An arginine on a helix of the 24 Kd subunit of respiratory-chain NADH dehydrogenase from Bacillota stood at the centre of the site studied here, with hydrophobic strand residues nearby. The binder was a nanobody (VHH) of 115 residues. Every structure and every effect on binding described here was computed, and none was measured.

Target sequence: MDILVCIGSSCHLKGSRLVIQRLDELIKEKGLEQKLTLKGSFCMGQCANDGIAVKCQDQVYNLKPEGVDEFFENTILTKI

Starting binder: QVQLQESGGGLVQAGGSLRLSCAVSGIAVSIAQMYWYRQAPGKQRELVAIILVRGSTDYADSAKGRFTISRDNTKNTVYLQMDNLKPEDTAVYYCNAFRGYDDYWGQGTQVTVSS

Predicted complex (target, then binder):
Amino acid sequence: MDILVCIGSSCHLKGSRLVIQRLDELIKEKGLEQKLTLKGSFCMGQCANDGIAVKCQDQVYNLKPEGVDEFFENTILTKI
Amino acid sequence: QVQLQESGGGLVQAGGSLRLSCAVSGIAVSIAQMYWYRQAPGKQRELVAIILVRGSTDYADSAKGRFTISRDNTKNTVYLQMDNLKPEDTAVYYCNAFRGYDDYWGQGTQVTVSS
């Protein structure tokens, strides 16, 4: 299952990289490297209003870096 | 201490190729998010290419199909292969590493594409 983190404008860049880093840590900690594929993607007009856009199974979620653990537990793990 | 040193820039004719290198010390490129940026005269710095810890890559639309990011963990070096160069690619190219809460930058390498 692909998880796409949108790399937006420079104003969101540090936030996007923190989201990617935490998702990568969680995938490794849970041993899910064979089930989950983490990708960074250039976002062409999805500069999110409230946080970092993350796309999974054609659904877009908006997260802040501090919300990644909850997102992983409640959304990602329920889809696999 | 973390250091990034870009090399491989220079003057090239339109349609030509260059390979940029980013030699990294103080951290392993295999554990960092690695990025190439560029800044043309009078323009804002723009992200060009990414390679993530697990090897996922992506490119800005202006670079897709012409540029390829890669890394060599043995040499602790990240590359940007630039093919079919255009005058619009003229810029200073910067290597960037992101790990933890830290950004690390090189000093840049000039790429000049003549028509």

Residues are numbered sequentially along each chain, without an antibody numbering scheme. At the start, the arginine, target Arg17, was surrounded by binder Gln33 and Tyr35 from CDR1 and Asn96, Phe98 and Asp103 from CDR3. CDR2 and the adjoining framework covered target Ile7, Ile20, Asp24 and the stretch from Lys39 to Phe42. Each variant was made from, and compared with, the best design so far, called the current lead.

Following R54Q+D58E+Y101E, predicted affinity rose relative to the starting design. In CDR2, Arg54 had formed a salt bridge with target Asp24, whereas Gln54 hydrogen-bonded to the backbone of target Leu38, as binder Ser56 now also did. Glu58 still rested on target Phe42 but lacked the hydrogen bond that Asp58 had made to its backbone. In CDR3, Glu101 kept the backbone hydrogen bond to target Lys14 and gave up the tyrosine's contact with Leu18. Framework Tyr37 left target Leu13 and hydrogen-bonded to Arg17. No single edit could be credited, and all three entered the current lead.

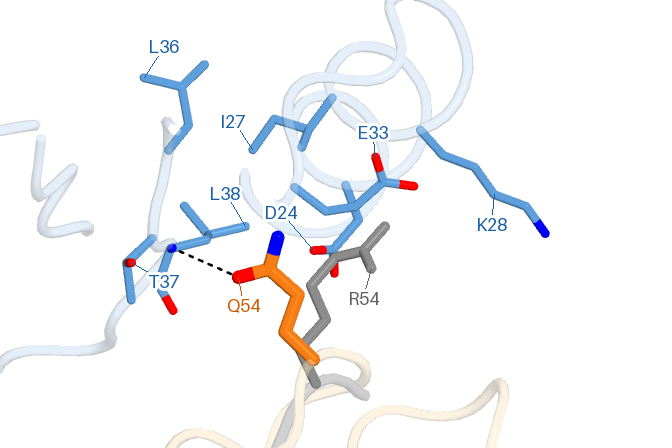
R54Q near target Asp24, Leu36 and Leu38, with the old side chain in gray, the new one in orange and target residues in blue. Only one of the repeated predictions is pictured each time, with dashes for its possible hydrogen bonds; the description keeps to bonds found in a majority of the models.

The CDR1 edit Y35F left modelled binding about as it was. Phenylalanine lay against target Arg17 as tyrosine had, although binder Tyr37 lost its hydrogen bond to that arginine. The hydroxyl seemed to matter little in this background, and Tyr35 stayed.

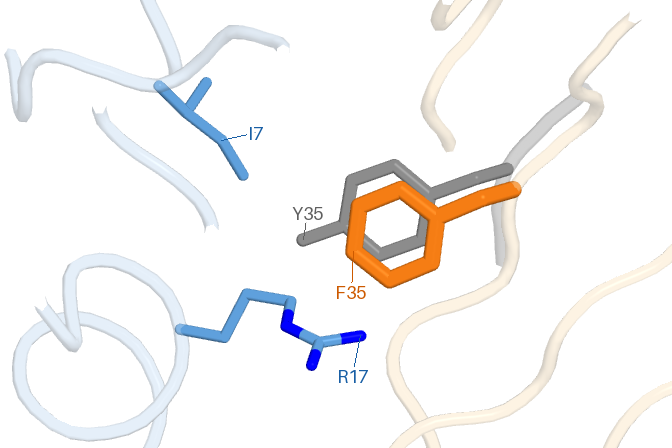
Y35F beside target Ile7 and Arg17.

L52D+Y59R+F98A was predicted to be highly unfavorable for binding and was discarded. Binder Leu52 had contacted target Ile20 and Lys39, Phe98 had covered Arg17 and Leu18, and Tyr59 had only grazed Phe42. The variant could not be placed reliably on the target. Removing two hydrophobic side chains was a plausible cause, though the edits could not be separated.

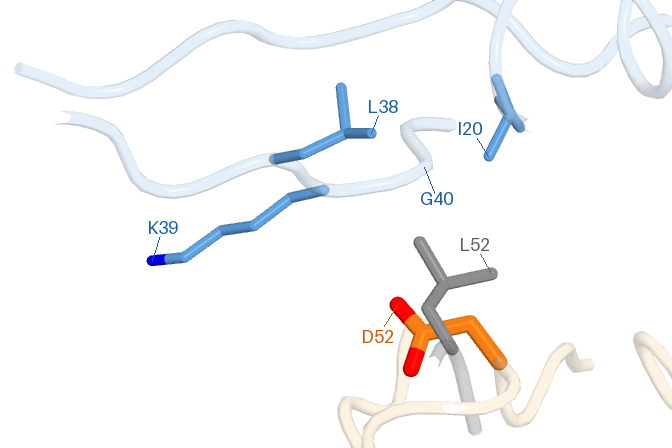
L52D with target Ile20, Leu38, Lys39 and Gly40.

With L52Q alone, the computed complex was much looser than that of the current lead. Again no dependable binding arrangement emerged. A polar amide was probably a poor substitute for leucine against target Ile20 and the aliphatic stem of Lys39, and Leu52 was retained.

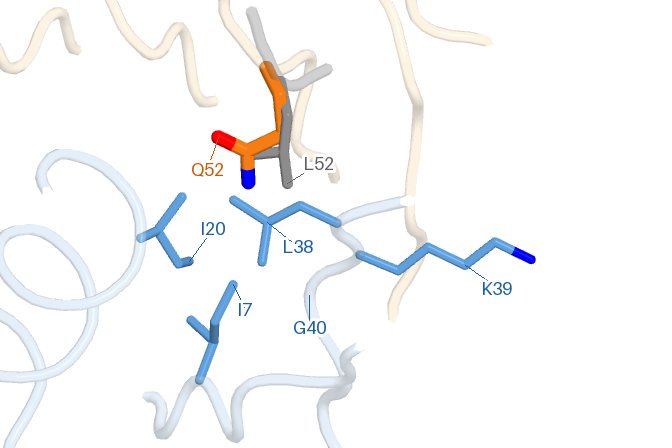
L52Q among target Ile7, Ile20 and Lys39.

Placed in the current lead, Y35R+S56T+E101D shifted predicted binding sharply for the worse and was dropped. Binder Tyr35 had lain on target Arg17, while Ser56 and Glu101 had hydrogen-bonded to Leu38 and Lys14, respectively. The new contacts were uncertain. An arginine facing Arg17 could have been repelled, but this variant did not isolate that effect.

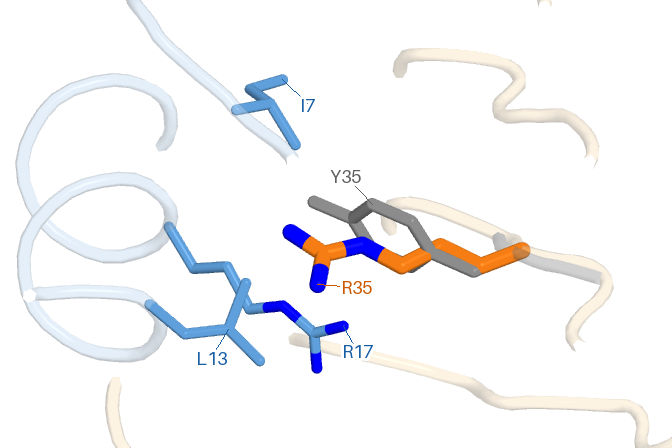
Y35R, laid onto the earlier design's pose, near target Ile7, Leu13 and Arg17.

D103N made the modelled binder neither appreciably more nor less sticky toward the target. The CDR3 salt bridge to target Arg17 became a hydrogen bond, and binder Ile50 lost contact with target Phe42. A neutral polar partner apparently sufficed here, but the current lead kept Asp103.

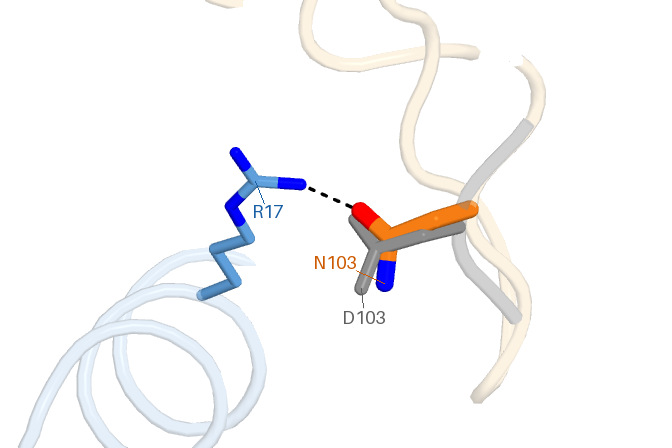
D103N facing target Arg17.

Predicted affinity fell steeply after Q33V. In CDR1, Gln33 had hydrogen-bonded to the backbone of target Arg17 and lain against Arg17 and Ile20, whereas valine made no persistent contact. Binder Tyr37, Ile50 and Leu52 also lost contacts. Valine presumably lacked both the reach and the amide needed to engage the helix, and Gln33 remained.

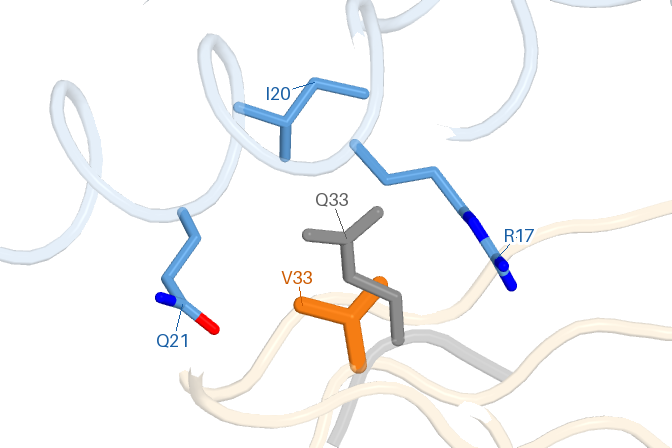
Q33V beside target Arg17, Ile20 and Gln21.

The CDR2 edit I50V strengthened computed binding. Ile50 had pressed on target Ile7 and Phe42, while the smaller valine merely brushed Ile7, and binder Glu58 now reached that residue. Removing a methyl group may have let neighbouring side chains settle closer to the target. This variant became the current lead.

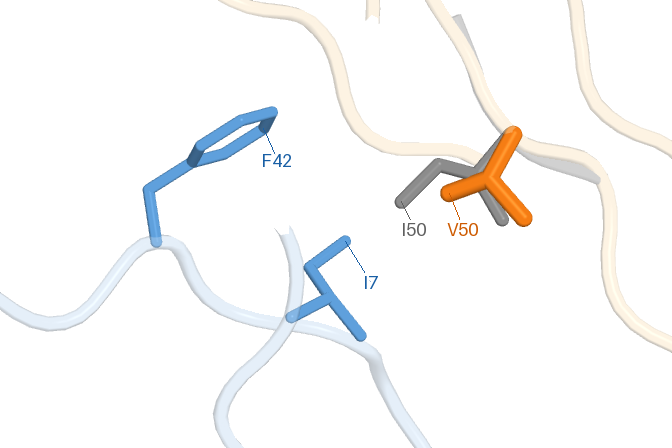
I50V with target Ile7 and Phe42.

Y35D was unfavorable for predicted binding and was set aside. Aspartate replaced the ring's contact with target Arg17 by a salt bridge, and binder Val50 gained contact with target Ile7. However, binder Gln33 lost its hydrogen bond and its contact with target Ile20, and Tyr37 no longer bonded to Arg17. The new charge pair apparently did not repay the loss of the ring and the disturbance around it.

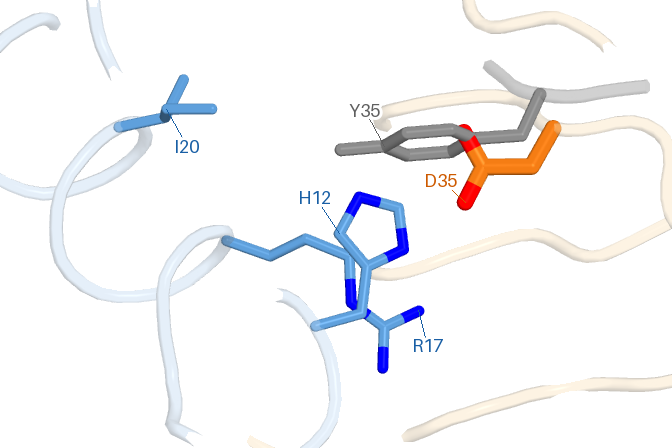
Y35D near target His12, Arg17 and Ile20.

The complex bearing Y35W+N96Y+F98A was expected to be far looser than that of the current lead. Trp35 lay on target Ile7 instead of Arg17, and Tyr96 kept the asparagine's hydrogen bond to Arg17 while also resting against it. Ala98 scarcely reached Arg17, where phenylalanine had spanned Arg17, Leu18 and Gln21. Binder Gly100 gained a hydrogen bond to the arginine and Tyr37 lost one. The uncovered helix may have contributed, but no edit was isolated, and none was kept.

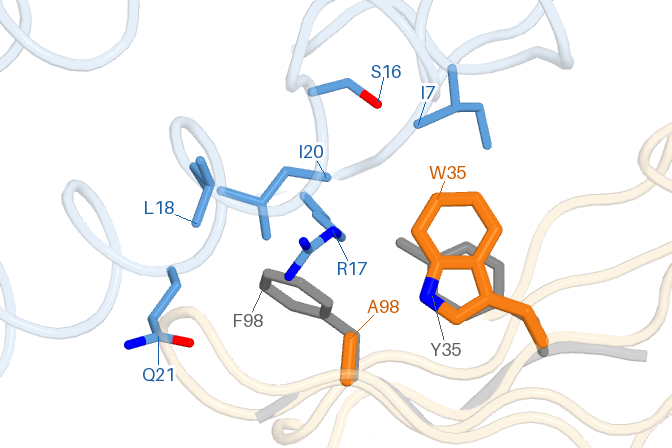
F98A and Y35W around target Ile7, Arg17, Leu18 and Gln21.

Y35F, now placed in a current lead carrying Val50, shifted modelled binding unfavorably. As before, the ring stayed on target Arg17 and binder Tyr37 lost its hydrogen bond, though Val50 gained contact with target Ile7. The contacts did not explain why a previously neutral edit now carried a cost. Tyr35 was again retained.

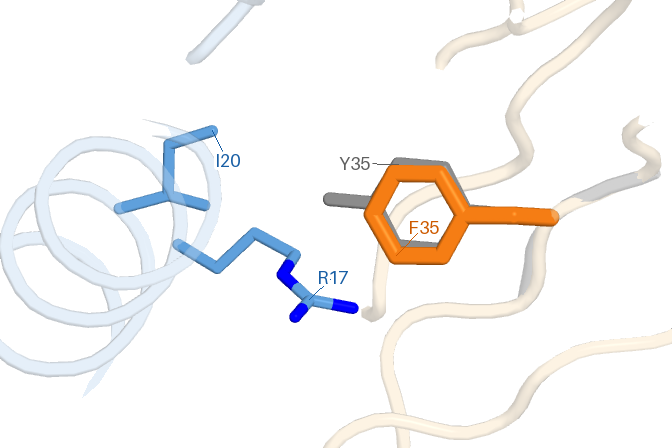
Y35F beside target Arg17 and Ile20.

E58L rendered the binder much less sticky in the prediction and was not adopted. Glu58 had lain across target Ile7, Gly40 and Phe42, whereas leucine met Lys39 and Gly40 in a shifted pose. Framework Leu47 lost target Phe42, and binder Gln33 and Tyr37 lost contacts with Arg17. Despite the hydrophobic surroundings, an unbranched side chain with a polar tip seemed to fit better.

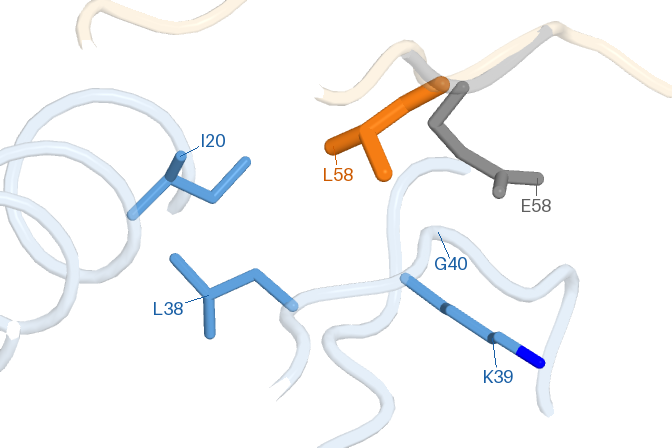
E58L with target Ile20, Lys39 and Gly40, the old binder laid onto the new pose.

Computed affinity dropped markedly with F98M. Methionine still touched target Arg17 and Leu18 but no longer Gln21. Hydrophobicity alone thus appeared insufficient, perhaps because a flat, rigid ring covered this helical face better than a flexible chain. Phe98 stayed.

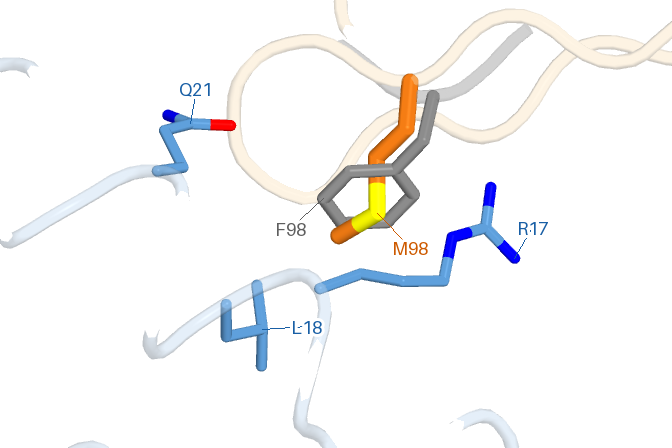
F98M against target Arg17, Leu18 and Gln21.

The CDR3 edit G100Y left predicted binding essentially unchanged. Tyrosine made the same backbone hydrogen bond to target Gln21 as glycine, which may explain the tolerance. Binder Val53 gained contact with target Asp24, and Glu101 with Leu18 and Gln21, without evident benefit. The current lead kept Gly100.

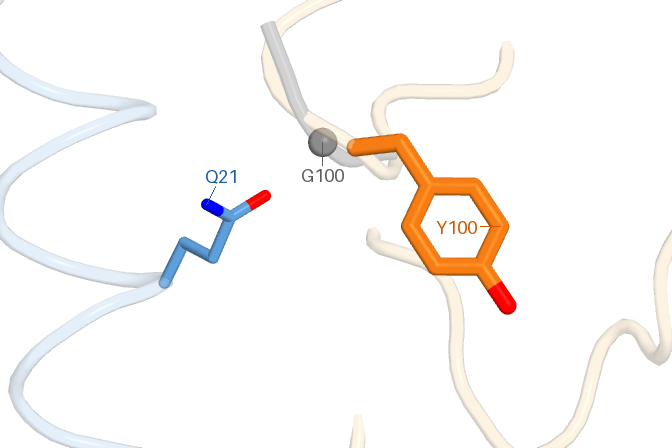
G100Y next to target Gln21.

E58Y was strongly unfavorable for modelled binding and was discarded. The binder took a different pose, in which Tyr58 hydrogen-bonded to target Asp24 and lay against Asp24 and Leu38, abandoning the glutamate's contacts with Ile7, Gly40 and Phe42. Like leucine, the ring may have been the wrong shape for the original site.

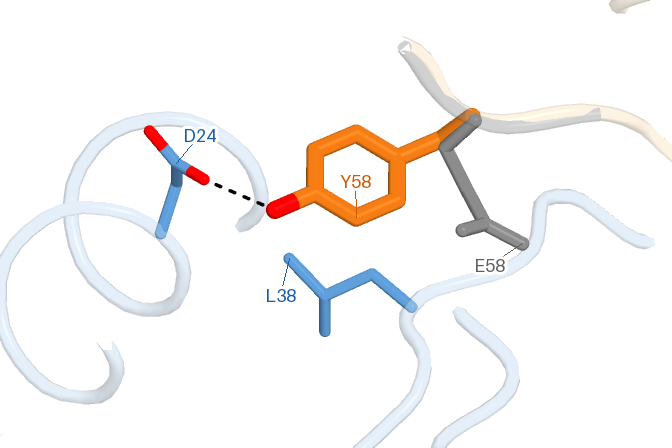
E58Y with target Asp24 and Leu38, the old binder laid onto the new pose.

The complex with F98Q was predicted to be much looser than with the current lead. No trustworthy placement was found, so the glutamine's contacts were unknown. Together with the methionine result, this suggested that target Arg17, Leu18 and Gln21 were best covered by the aromatic ring, which was retained.

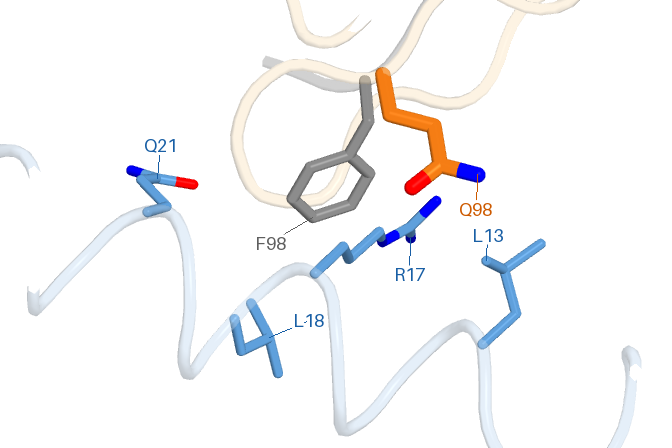
F98Q near target Leu13, Arg17, Leu18 and Gln21.

Introduced into the current lead, L52F+Y59F+D103G shifted computed binding far in the unfavorable direction. Phe52 kept the leucine's contacts with target Ile20 and Lys39 and added Gly40, while Phe59 grazed Phe42 as tyrosine had. Gly103 forfeited the salt bridge to target Arg17, and binder Tyr37 lost its bond there too. Either crowding at position 52 or the loss of partners for Arg17 could have been responsible. None of these edits was carried forward.

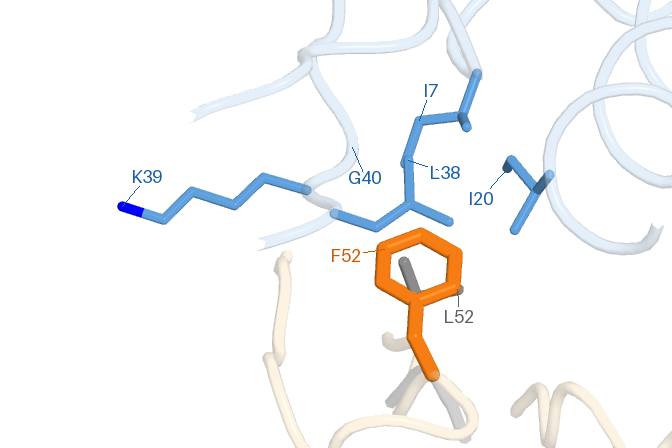
L52F among target Ile20, Leu38, Lys39 and Gly40.

S56T on its own made the binder stickier in the prediction. In CDR2, threonine preserved the serine's hydrogen bond to the backbone of target Leu38 and added contact with Lys39, probably through its extra methyl group. Its earlier poor showing therefore more likely reflected the accompanying edits or the different background. This variant became the current lead.

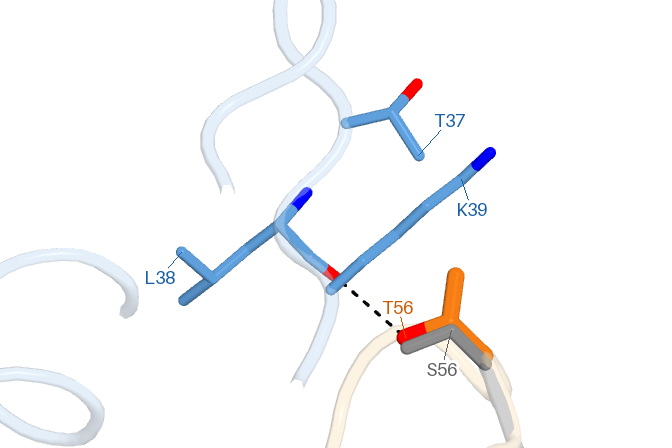
S56T beside target Thr37, Leu38 and Lys39.

That design, carrying I50V+R54Q+S56T+D58E+Y101E, was the best overall. It had a confidently modelled interface and was predicted to bind far better than the starting nanobody.

Final binder: QVQLQESGGGLVQAGGSLRLSCAVSGIAVSIAQMYWYRQAPGKQRELVAVILVQGTTEYADSAKGRFTISRDNTKNTVYLQMDNLKPEDTAVYYCNAFRGEDDYWGQGTQVTVSS

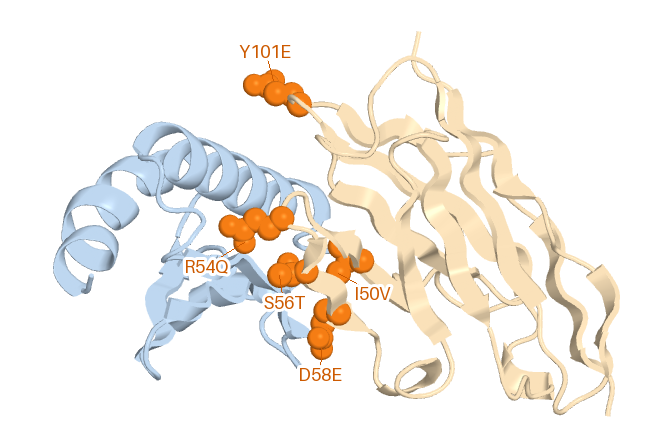
The final complex, with the target in pale blue, the binder in pale orange and the side chains that differ from the start as orange spheres.

Taken together, the predictions favored a binder that enclosed target Arg17 with both rings and polar groups. Binder Gln33 supplied reach and a hydrogen bond to the helix, Tyr35 and Phe98 provided aromatic cover, and Tyr37, Asn96 and Asp103 offered polar partners, with asparagine tolerated at position 103. Along the target's strands, they favored leucine at binder position 52 against Ile20 and Lys39, the smaller valine at 50, threonine at 56 for the Leu38 backbone and Lys39, and glutamate at 58 across Ile7, Gly40 and Phe42. Gln54 and Glu101 belonged to the favored design but were never assessed singly, and position 100, which bonded through its backbone, accepted a large side chain.

The predictions argued against a short hydrophobe at binder position 33, aspartate or phenylalanine at 35, a polar residue at 52, leucine or tyrosine at 58, and loss of the ring at 98. An added salt bridge or extra contacts did not by themselves improve modelled binding, and the single edits that did were small adjustments of fit in CDR2.